# Design review: a nanobody against NUDT7

The surface this nanobody covered on its target, the peroxisomal coenzyme A diphosphatase NUDT7 from Lentibacillus, comprised an exposed loop, the helix following it, and a short helical turn beyond. All structures and effects described here were computed, not measured.

Target sequence: MLRAEELIKRVDQHSPSLLGKEHYREYGILIPLIMVKGEIHLLFEVRAMNMRSQPGDVCFPGGRMEDGDINPEACAVRETCEEIGLTPSQIHNIHKLGHVISEGRIIHLFTGFIPSEDPLNPDPGEVDHVFTAPLDYFMTTTPERYQVGFRAIPEKDFPLDLIQGGENYNWQKRYIEELFFKYEDKVIWGLTAYLITRLINIVKP

Starting nanobody: QVQLVESGGGLVQAGGSLRLSCAASGSVSDIYYTGWYRQAPGKQRELVAAIFNDGRTDYADSVKGRFTLSRDNAKNTVYLQMNSLKPEDTAVYYCNVLYKKIYWGQGTQVTVSS

This is the structural model for those sequences.
Amino acid sequence: MLRAEELIKRVDQHSPSLLGKEHYREYGILIPLIMVKGEIHLLFEVRAMNMRSQPGDVCFPGGRMEDGDINPEACAVRETCEEIGLTPSQIHNIHKLGHVISEGRIIHLFTGFIPSEDPLNPDPGEVDHVFTAPLDYFMTTTPERYQVGFRAIPEKDFPLDLIQGGENYNWQKRYIEELFFKYEDKVIWGLTAYLITRLINIVKP
Amino acid sequence: QVQLVESGGGLVQAGGSLRLSCAASGSVSDIYYTGWYRQAPGKQRELVAAIFNDGRTDYADSVKGRFTLSRDNAKNTVYLQMNSLKPEDTAVYYCNVLYKKIYWGQGTQVTVSS
């Protein structure tokens, strides 16, 4: 049986931390910036159609942290190099914007400039094709906004009789806002659109 | 393609020093960082120290002040100078580099006797 003085001692020795951090997956994402005819563009990937998740979706280069990634910047650099065929020295002015929390993920977000004069070499196993869109488009366009609602669906035999209200328990609804940018024939939404809004909030006057 | 060879491990008494080397060959001109990791028996592999292409260095708290990284660009070699070694530093030490992907060396044993 744990005594009060031992509990207090153990709690006093604990340094505050994110409790439950081990349940989060960590990712690095780089927003590639490229000069096109004297204007700043963002470079996007369209995911390969044979991918397990989100085939054909528009995204930035990035992926999950691996054991050999020293830090999230290294992860973002590695994924960018693998996916669009760059060497690390070709990515300039790498800057950490911060991190976002999304659906059990901690996503570390970076920007970096990539060369405009050499052709890219996207990995066809991960990338169907790449395209660019002007930064100014995103700075001057209001994205369309929609809500997605979530409702709790308890498992079979959930012990409703153990909670106040029983079968009439009022499960709190929650909503997330989904943003849509339409640029030419591309639809940019979900996490990618959200990350764009984070960048815009930082860089606009 | 990048190949890595670690060297410099061995047996040393507590309080002693060792210098590990991580020599890279092949397509080495654009290495982003070189990292040193270690894995003690029964433990997970942990980052010890890293040096980036721009000269930034990072050290685990457990080795700060005792371990120092340096780089010889002419030889494409990164050194880890380990001073004031302790028995808990006993591990297999691995280097890795990031070029277009992560490449690992085969490891070198460091044993610190009391």

The target's loop presented Gly68 and Ile70; its helix, Glu73, Ala74, Val77 and Arg78; and the far edge, Thr87, Pro88 and Ser89. Numbering is sequential along each chain, not by an antibody scheme. Each candidate was built on, and compared with, the best design so far: the incumbent.

## Y32F, F52I and Y99D

The binder bearing these mutations was predicted to stick better than the starting design. In CDR1, Phe32 gave up tyrosine's hydrogen bond to target Glu73 but lay against Glu73, Val77 and Pro88, a largely nonpolar patch suited to an aromatic ring. In CDR2, Ile52 kept the contact with target Ile70, while Asp99 in CDR3 let go of target Thr87. No mutation could be credited alone, and all three were carried forward.

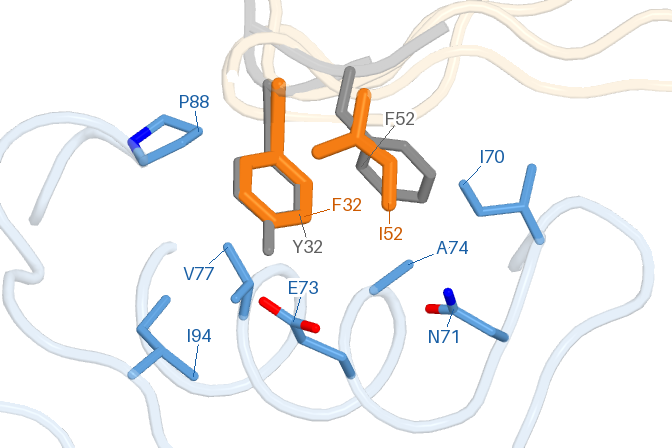
Y32F and F52I near target Ile70, Glu73, Val77 and Pro88, with old side chains gray, new ones orange and target residues blue. Throughout, dashed lines are the polar contacts of just the one model drawn; the text counts only contacts that most of the models share.

## F32D and I102S

Adding this pair was expected to make binding far weaker. Binder Phe32 had covered target Val77 and Pro88, and Ile102 in CDR3 had rested on target Gly68 and Arg78. The candidate could not be placed reliably, plausibly because small polar side chains stripped nonpolar cover from both patches.

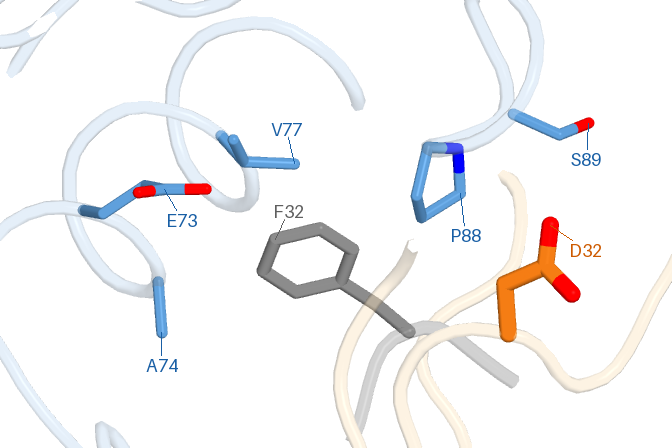
F32D beside target Glu73, Val77 and Pro88.

## I52Y and I102T

This form was computed to grip less tightly than the incumbent. Binder Tyr52 kept its contact with target Ile70 and added a hydrogen bond to Asn71, but Thr102 lost target Gly68 and only grazed Arg78. The lost packing may have outweighed the new bond.

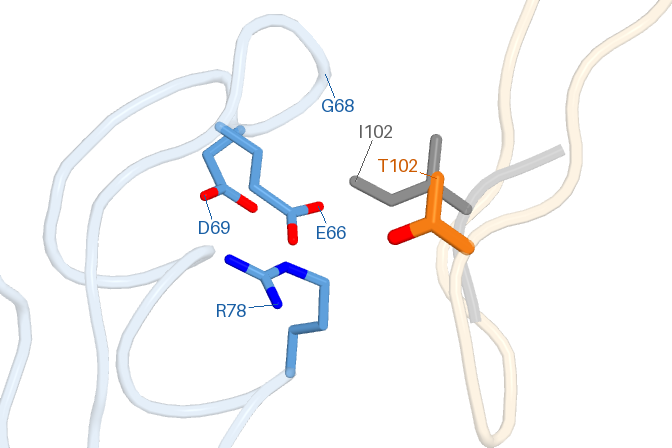
I102T beside target Gly68, Asp69 and Arg78.

## Y33W and N96H

The binder carrying these was predicted to stick far worse. Its Tyr33 (CDR1) and Asn96 (CDR3) had both hydrogen-bonded to the backbone of target Gly68. No dependable complex emerged, perhaps because the bulkier rings could not reproduce that geometry.

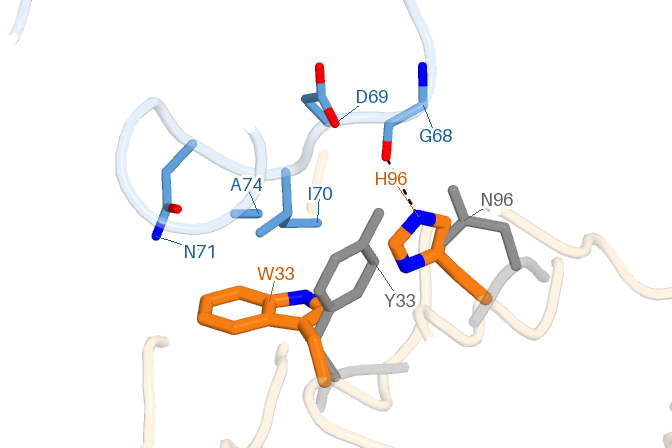
Y33W and N96H near target Gly68, Ile70 and Ala74.

## D30E and N96L

These mutations were expected to weaken binding greatly, and left the docking uncertain. Asp30 in the binder's CDR1 had hydrogen-bonded to target Thr87 and Ser89; glutamate kept the charge but lengthened the reach. Leucine at binder position 96 had no polar side chain to offer the target's Gly68 backbone.

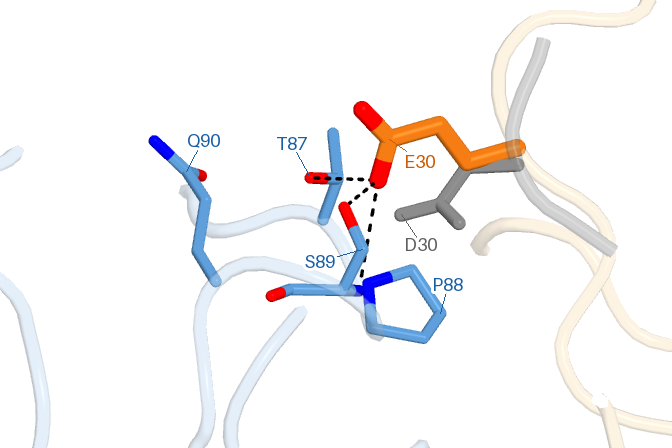
D30E beside target Thr87, Pro88 and Ser89.

## R56Y and I102F

The modelled grip of this form was far looser. Tyrosine removed the salt bridge from Arg56 in CDR2 to target Glu73, and phenylalanine may have been too large for binder Ile102's place by target Gly68 and Arg78. Without a trustworthy pose, neither explanation could be checked.

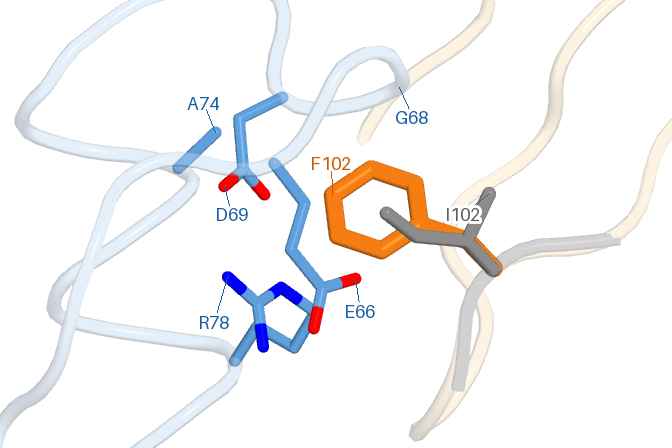
I102F, laid onto the incumbent's pose, near target Gly68 and Arg78.

## D30N, G35Y and A50V

This candidate was predicted to adhere far worse, with no settled binding mode. Binder Gly35 had brushed target Ile70, and Ala50 had sat against it, so enlarging both probably crowded that residue. Asn30 also removed the binder's charge beside target Thr87 and Ser89.

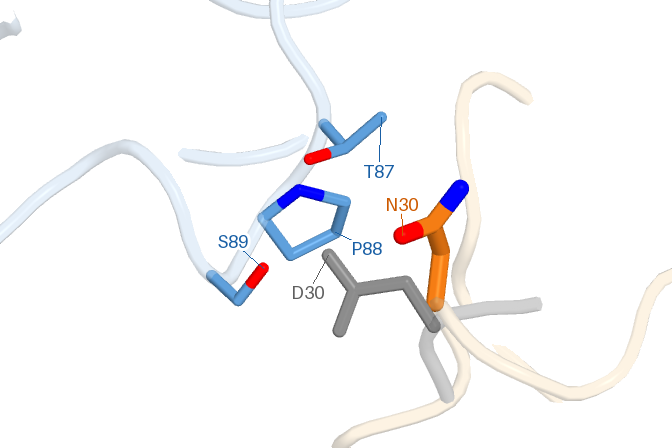
D30N, laid onto the incumbent's pose, beside target Thr87, Pro88 and Ser89.

## D30Y, N96Y and K100Y

Introducing these tyrosines made predicted binding much weaker. Large rings replaced binder Asp30 and Lys100, both by target Thr87, and Asn96, by the target's Gly68 backbone. Crowding and lost hydrogen bonds were both plausible, but the resulting complex was too uncertain to tell.

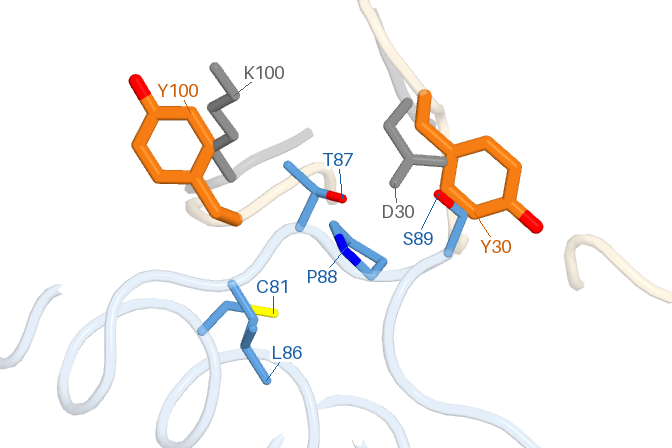
D30Y and K100Y, laid onto the incumbent's pose, near target Cys81, Thr87 and Ser89.

## Y33N and I102V

This form was computed to hold far less tightly and found no convincing position. Binder Tyr33 had rested on target Ile70 and Ala74 while bonding to Gly68, a span asparagine probably could not match. Val102 also shortened the side chain facing target Arg78.

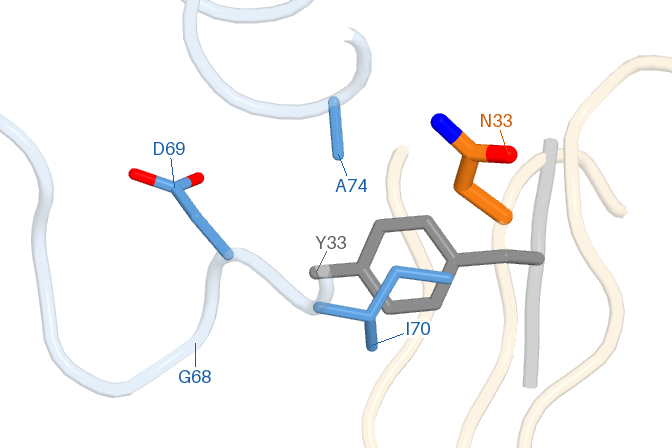
Y33N near target Gly68, Ile70 and Ala74.

## Y33I and R56L

The binder with this pair was expected to stick far worse. Both replacements were purely nonpolar, ruling out the side-chain hydrogen bond to target Gly68 and the salt bridge to target Glu73. Those losses may explain why its placement was unresolved.

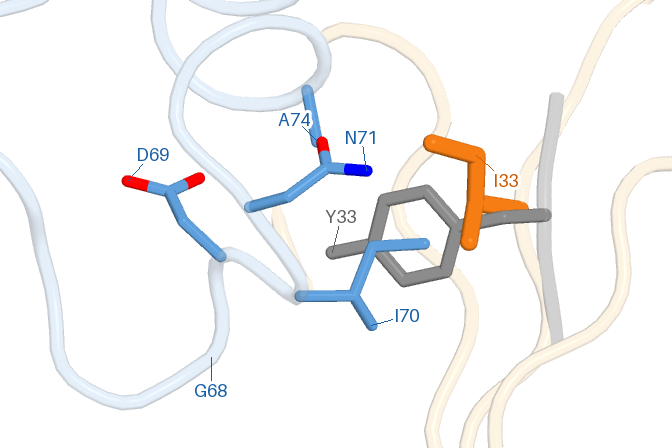
Y33I, laid onto the incumbent's pose, near target Gly68, Ile70 and Ala74.

## Y33L and A50V

Adding these was predicted to loosen binding sharply, and no credible arrangement appeared. Leucine lacked binder Tyr33's hydroxyl, while valine added bulk where binder Ala50 met target Ile70. Nonpolar character alone apparently did not satisfy this loop.

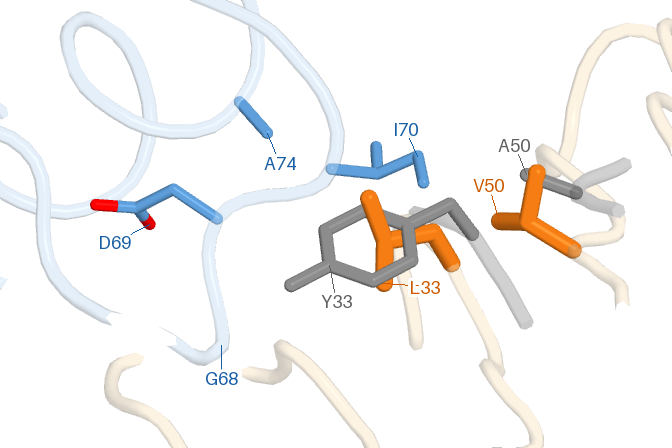
Y33L and A50V near target Gly68, Ile70 and Ala74.

## T57R and D58Y

This form was modelled as gripping more tightly and became the incumbent. Neither CDR2 position touched the target consistently before or after, so the contacts did not explain the gain. The pair made the binder more positive, which might suit the acidic surface nearby.

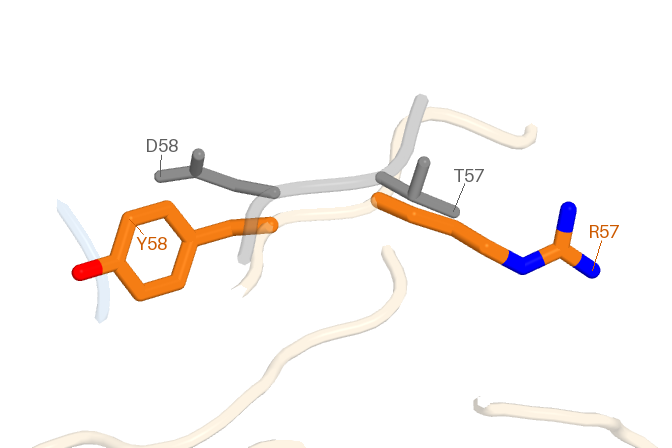
T57R and D58Y, with no target residue close enough to be drawn.

## D30T and D99N

The binder bearing both was predicted to stick far worse than the new incumbent. Its Asp30 had bonded to target Thr87 and Ser89, while Asp99 had only skimmed target Pro88. Disturbing this edge may have mattered, though the pose was too doubtful to show how.

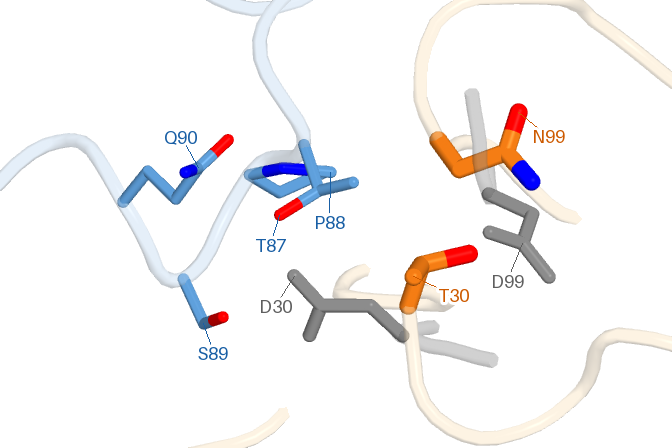
D30T and D99N, laid onto the incumbent's pose, near target Thr87, Pro88 and Ser89.

## Y33R, R56N and K100L

Together these were expected to make binding far weaker, and yielded no reliable structure. The binder lost its ring over target Ile70 and Ala74, its salt bridge to Glu73, and its lysine beside Thr87. The new Arg33 apparently did not compensate.

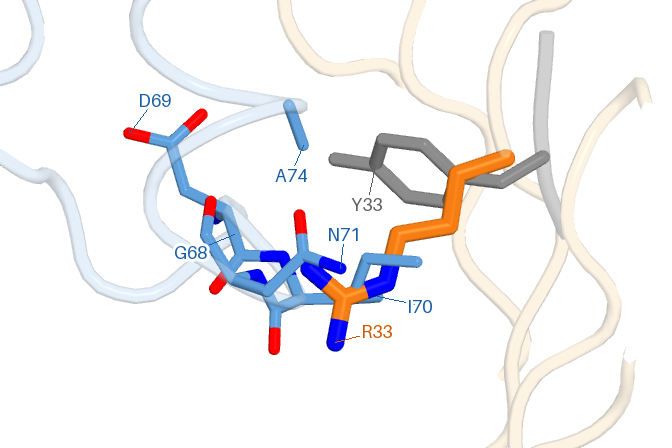
Y33R, laid onto the incumbent's pose, near target Gly68, Ile70 and Ala74.

## L98D, K100H and K101H

The computed grip of this CDR3 variant was far poorer, and its orientation unclear. Binder Leu98 had leaned on target Arg78, Lys100 on Thr87, and Lys101 faintly on Glu82. Aspartate might have paired with the arginine, but burying a charge and losing both lysines probably cost more.

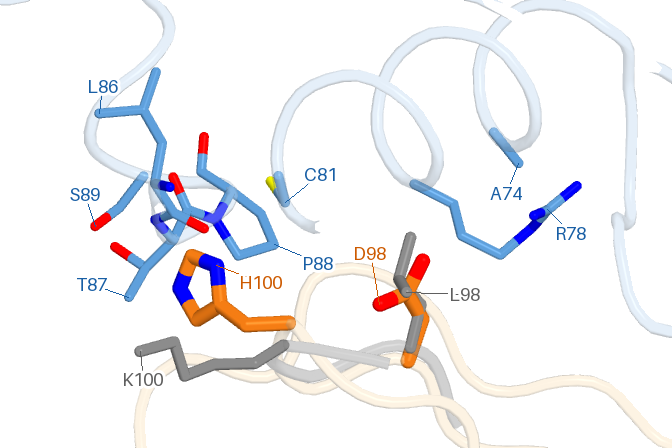
L98D and K100H, laid onto the incumbent's pose, near target Arg78, Cys81 and Thr87.

## Y33M, I52F and R57I

This candidate was predicted to attach far worse, without a well-defined complex. Binder Phe52 restored a starting residue that had contacted target Ile70, and position 57 lay off the interface. That made the loss of Tyr33's ring and hydroxyl the likeliest cause.

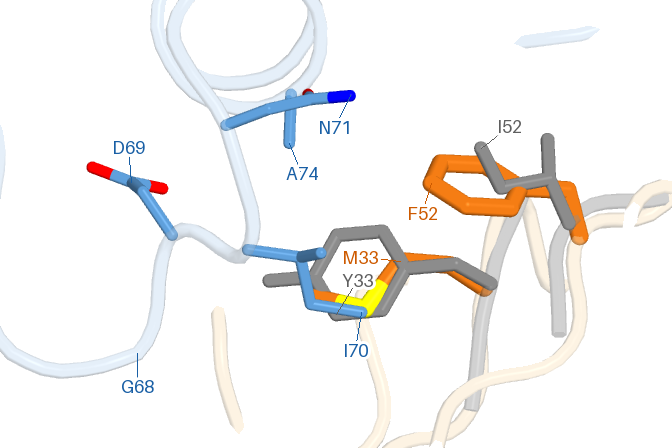
Y33M and I52F near target Gly68, Ile70 and Ala74.

## D30P and L98T

Adding these mutations was expected to make binding far tighter, and both were kept. Binder Pro30 made no lasting target contact, abandoning the bonds to Thr87 and Ser89, while the smaller Thr98 touched target Ala74 as well as Arg78.

The binder's CDR1 also shifted: Phe32 left target Glu73, Ala74 and Val77 to lie on Pro88 and Ser89, and Tyr33 gained a hydrogen bond to Glu73. Proline's rigid backbone may have favored this arrangement where other replacements at position 30 did not, or Thr98 may have made room for it; neither was tested alone.

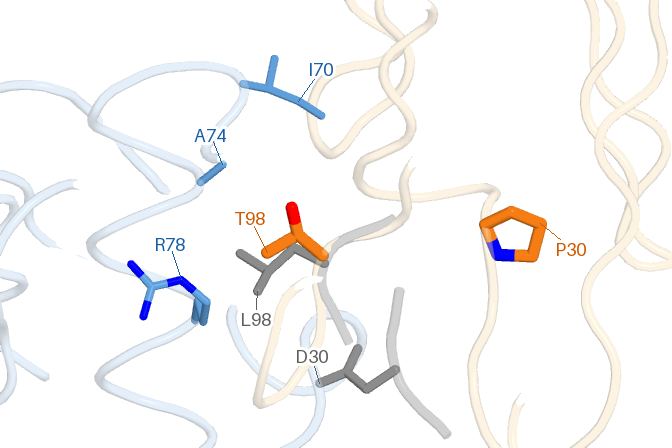
D30P and L98T, with the old binder laid onto the new pose, and target Ile70, Ala74 and Arg78.

## The resulting design

The best design overall carried D30P, Y32F, F52I, T57R, D58Y, L98T and Y99D. It had a confidently modelled interface and was predicted to bind far better than the start.

Final nanobody: QVQLVESGGGLVQAGGSLRLSCAASGSVSPIFYTGWYRQAPGKQRELVAAIINDGRRYYADSVKGRFTLSRDNAKNTVYLQMNSLKPEDTAVYYCNVTDKKIYWGQGTQVTVSS

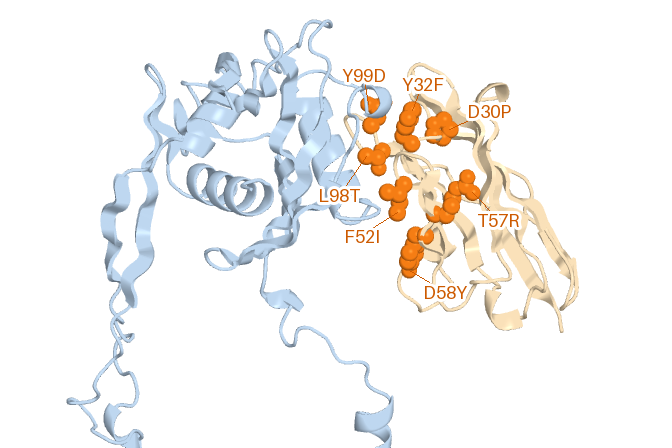
The whole final complex, with the target pale blue, the binder pale orange and side chains differing from the start as orange spheres.

## What the target wanted

At the target's loop, the predictions favored hydrogen bonds to the Gly68 backbone from binder Asn96 and framework Tyr37, with Trp104 and Ile102 packed alongside. Target Ile70 suited modest nonpolar partners, binder Leu47 and Ala50.

Along the helix, they favored binder Arg56 pairing with target Glu73, and Tyr33 bonding to that glutamate while covering Ala74, Val77 and Pro88. Compact Thr98 and nonpolar Ile102 met target Arg78, and Lys100 lay against target Cys81 and Glu82. At the far edge, binder Phe32 and Asp99 flanked target Pro88, and hydrogen bonds from position 30 proved dispensable in the Pro30/Thr98 design.

The predictions argued against replacing binder Tyr33, Arg56, Asn96 or Ile102, enlarging Gly35 or Ala50, and putting aspartate at 32 or 98. Every candidate changed several residues, however, so these preferences remained inferences from combinations.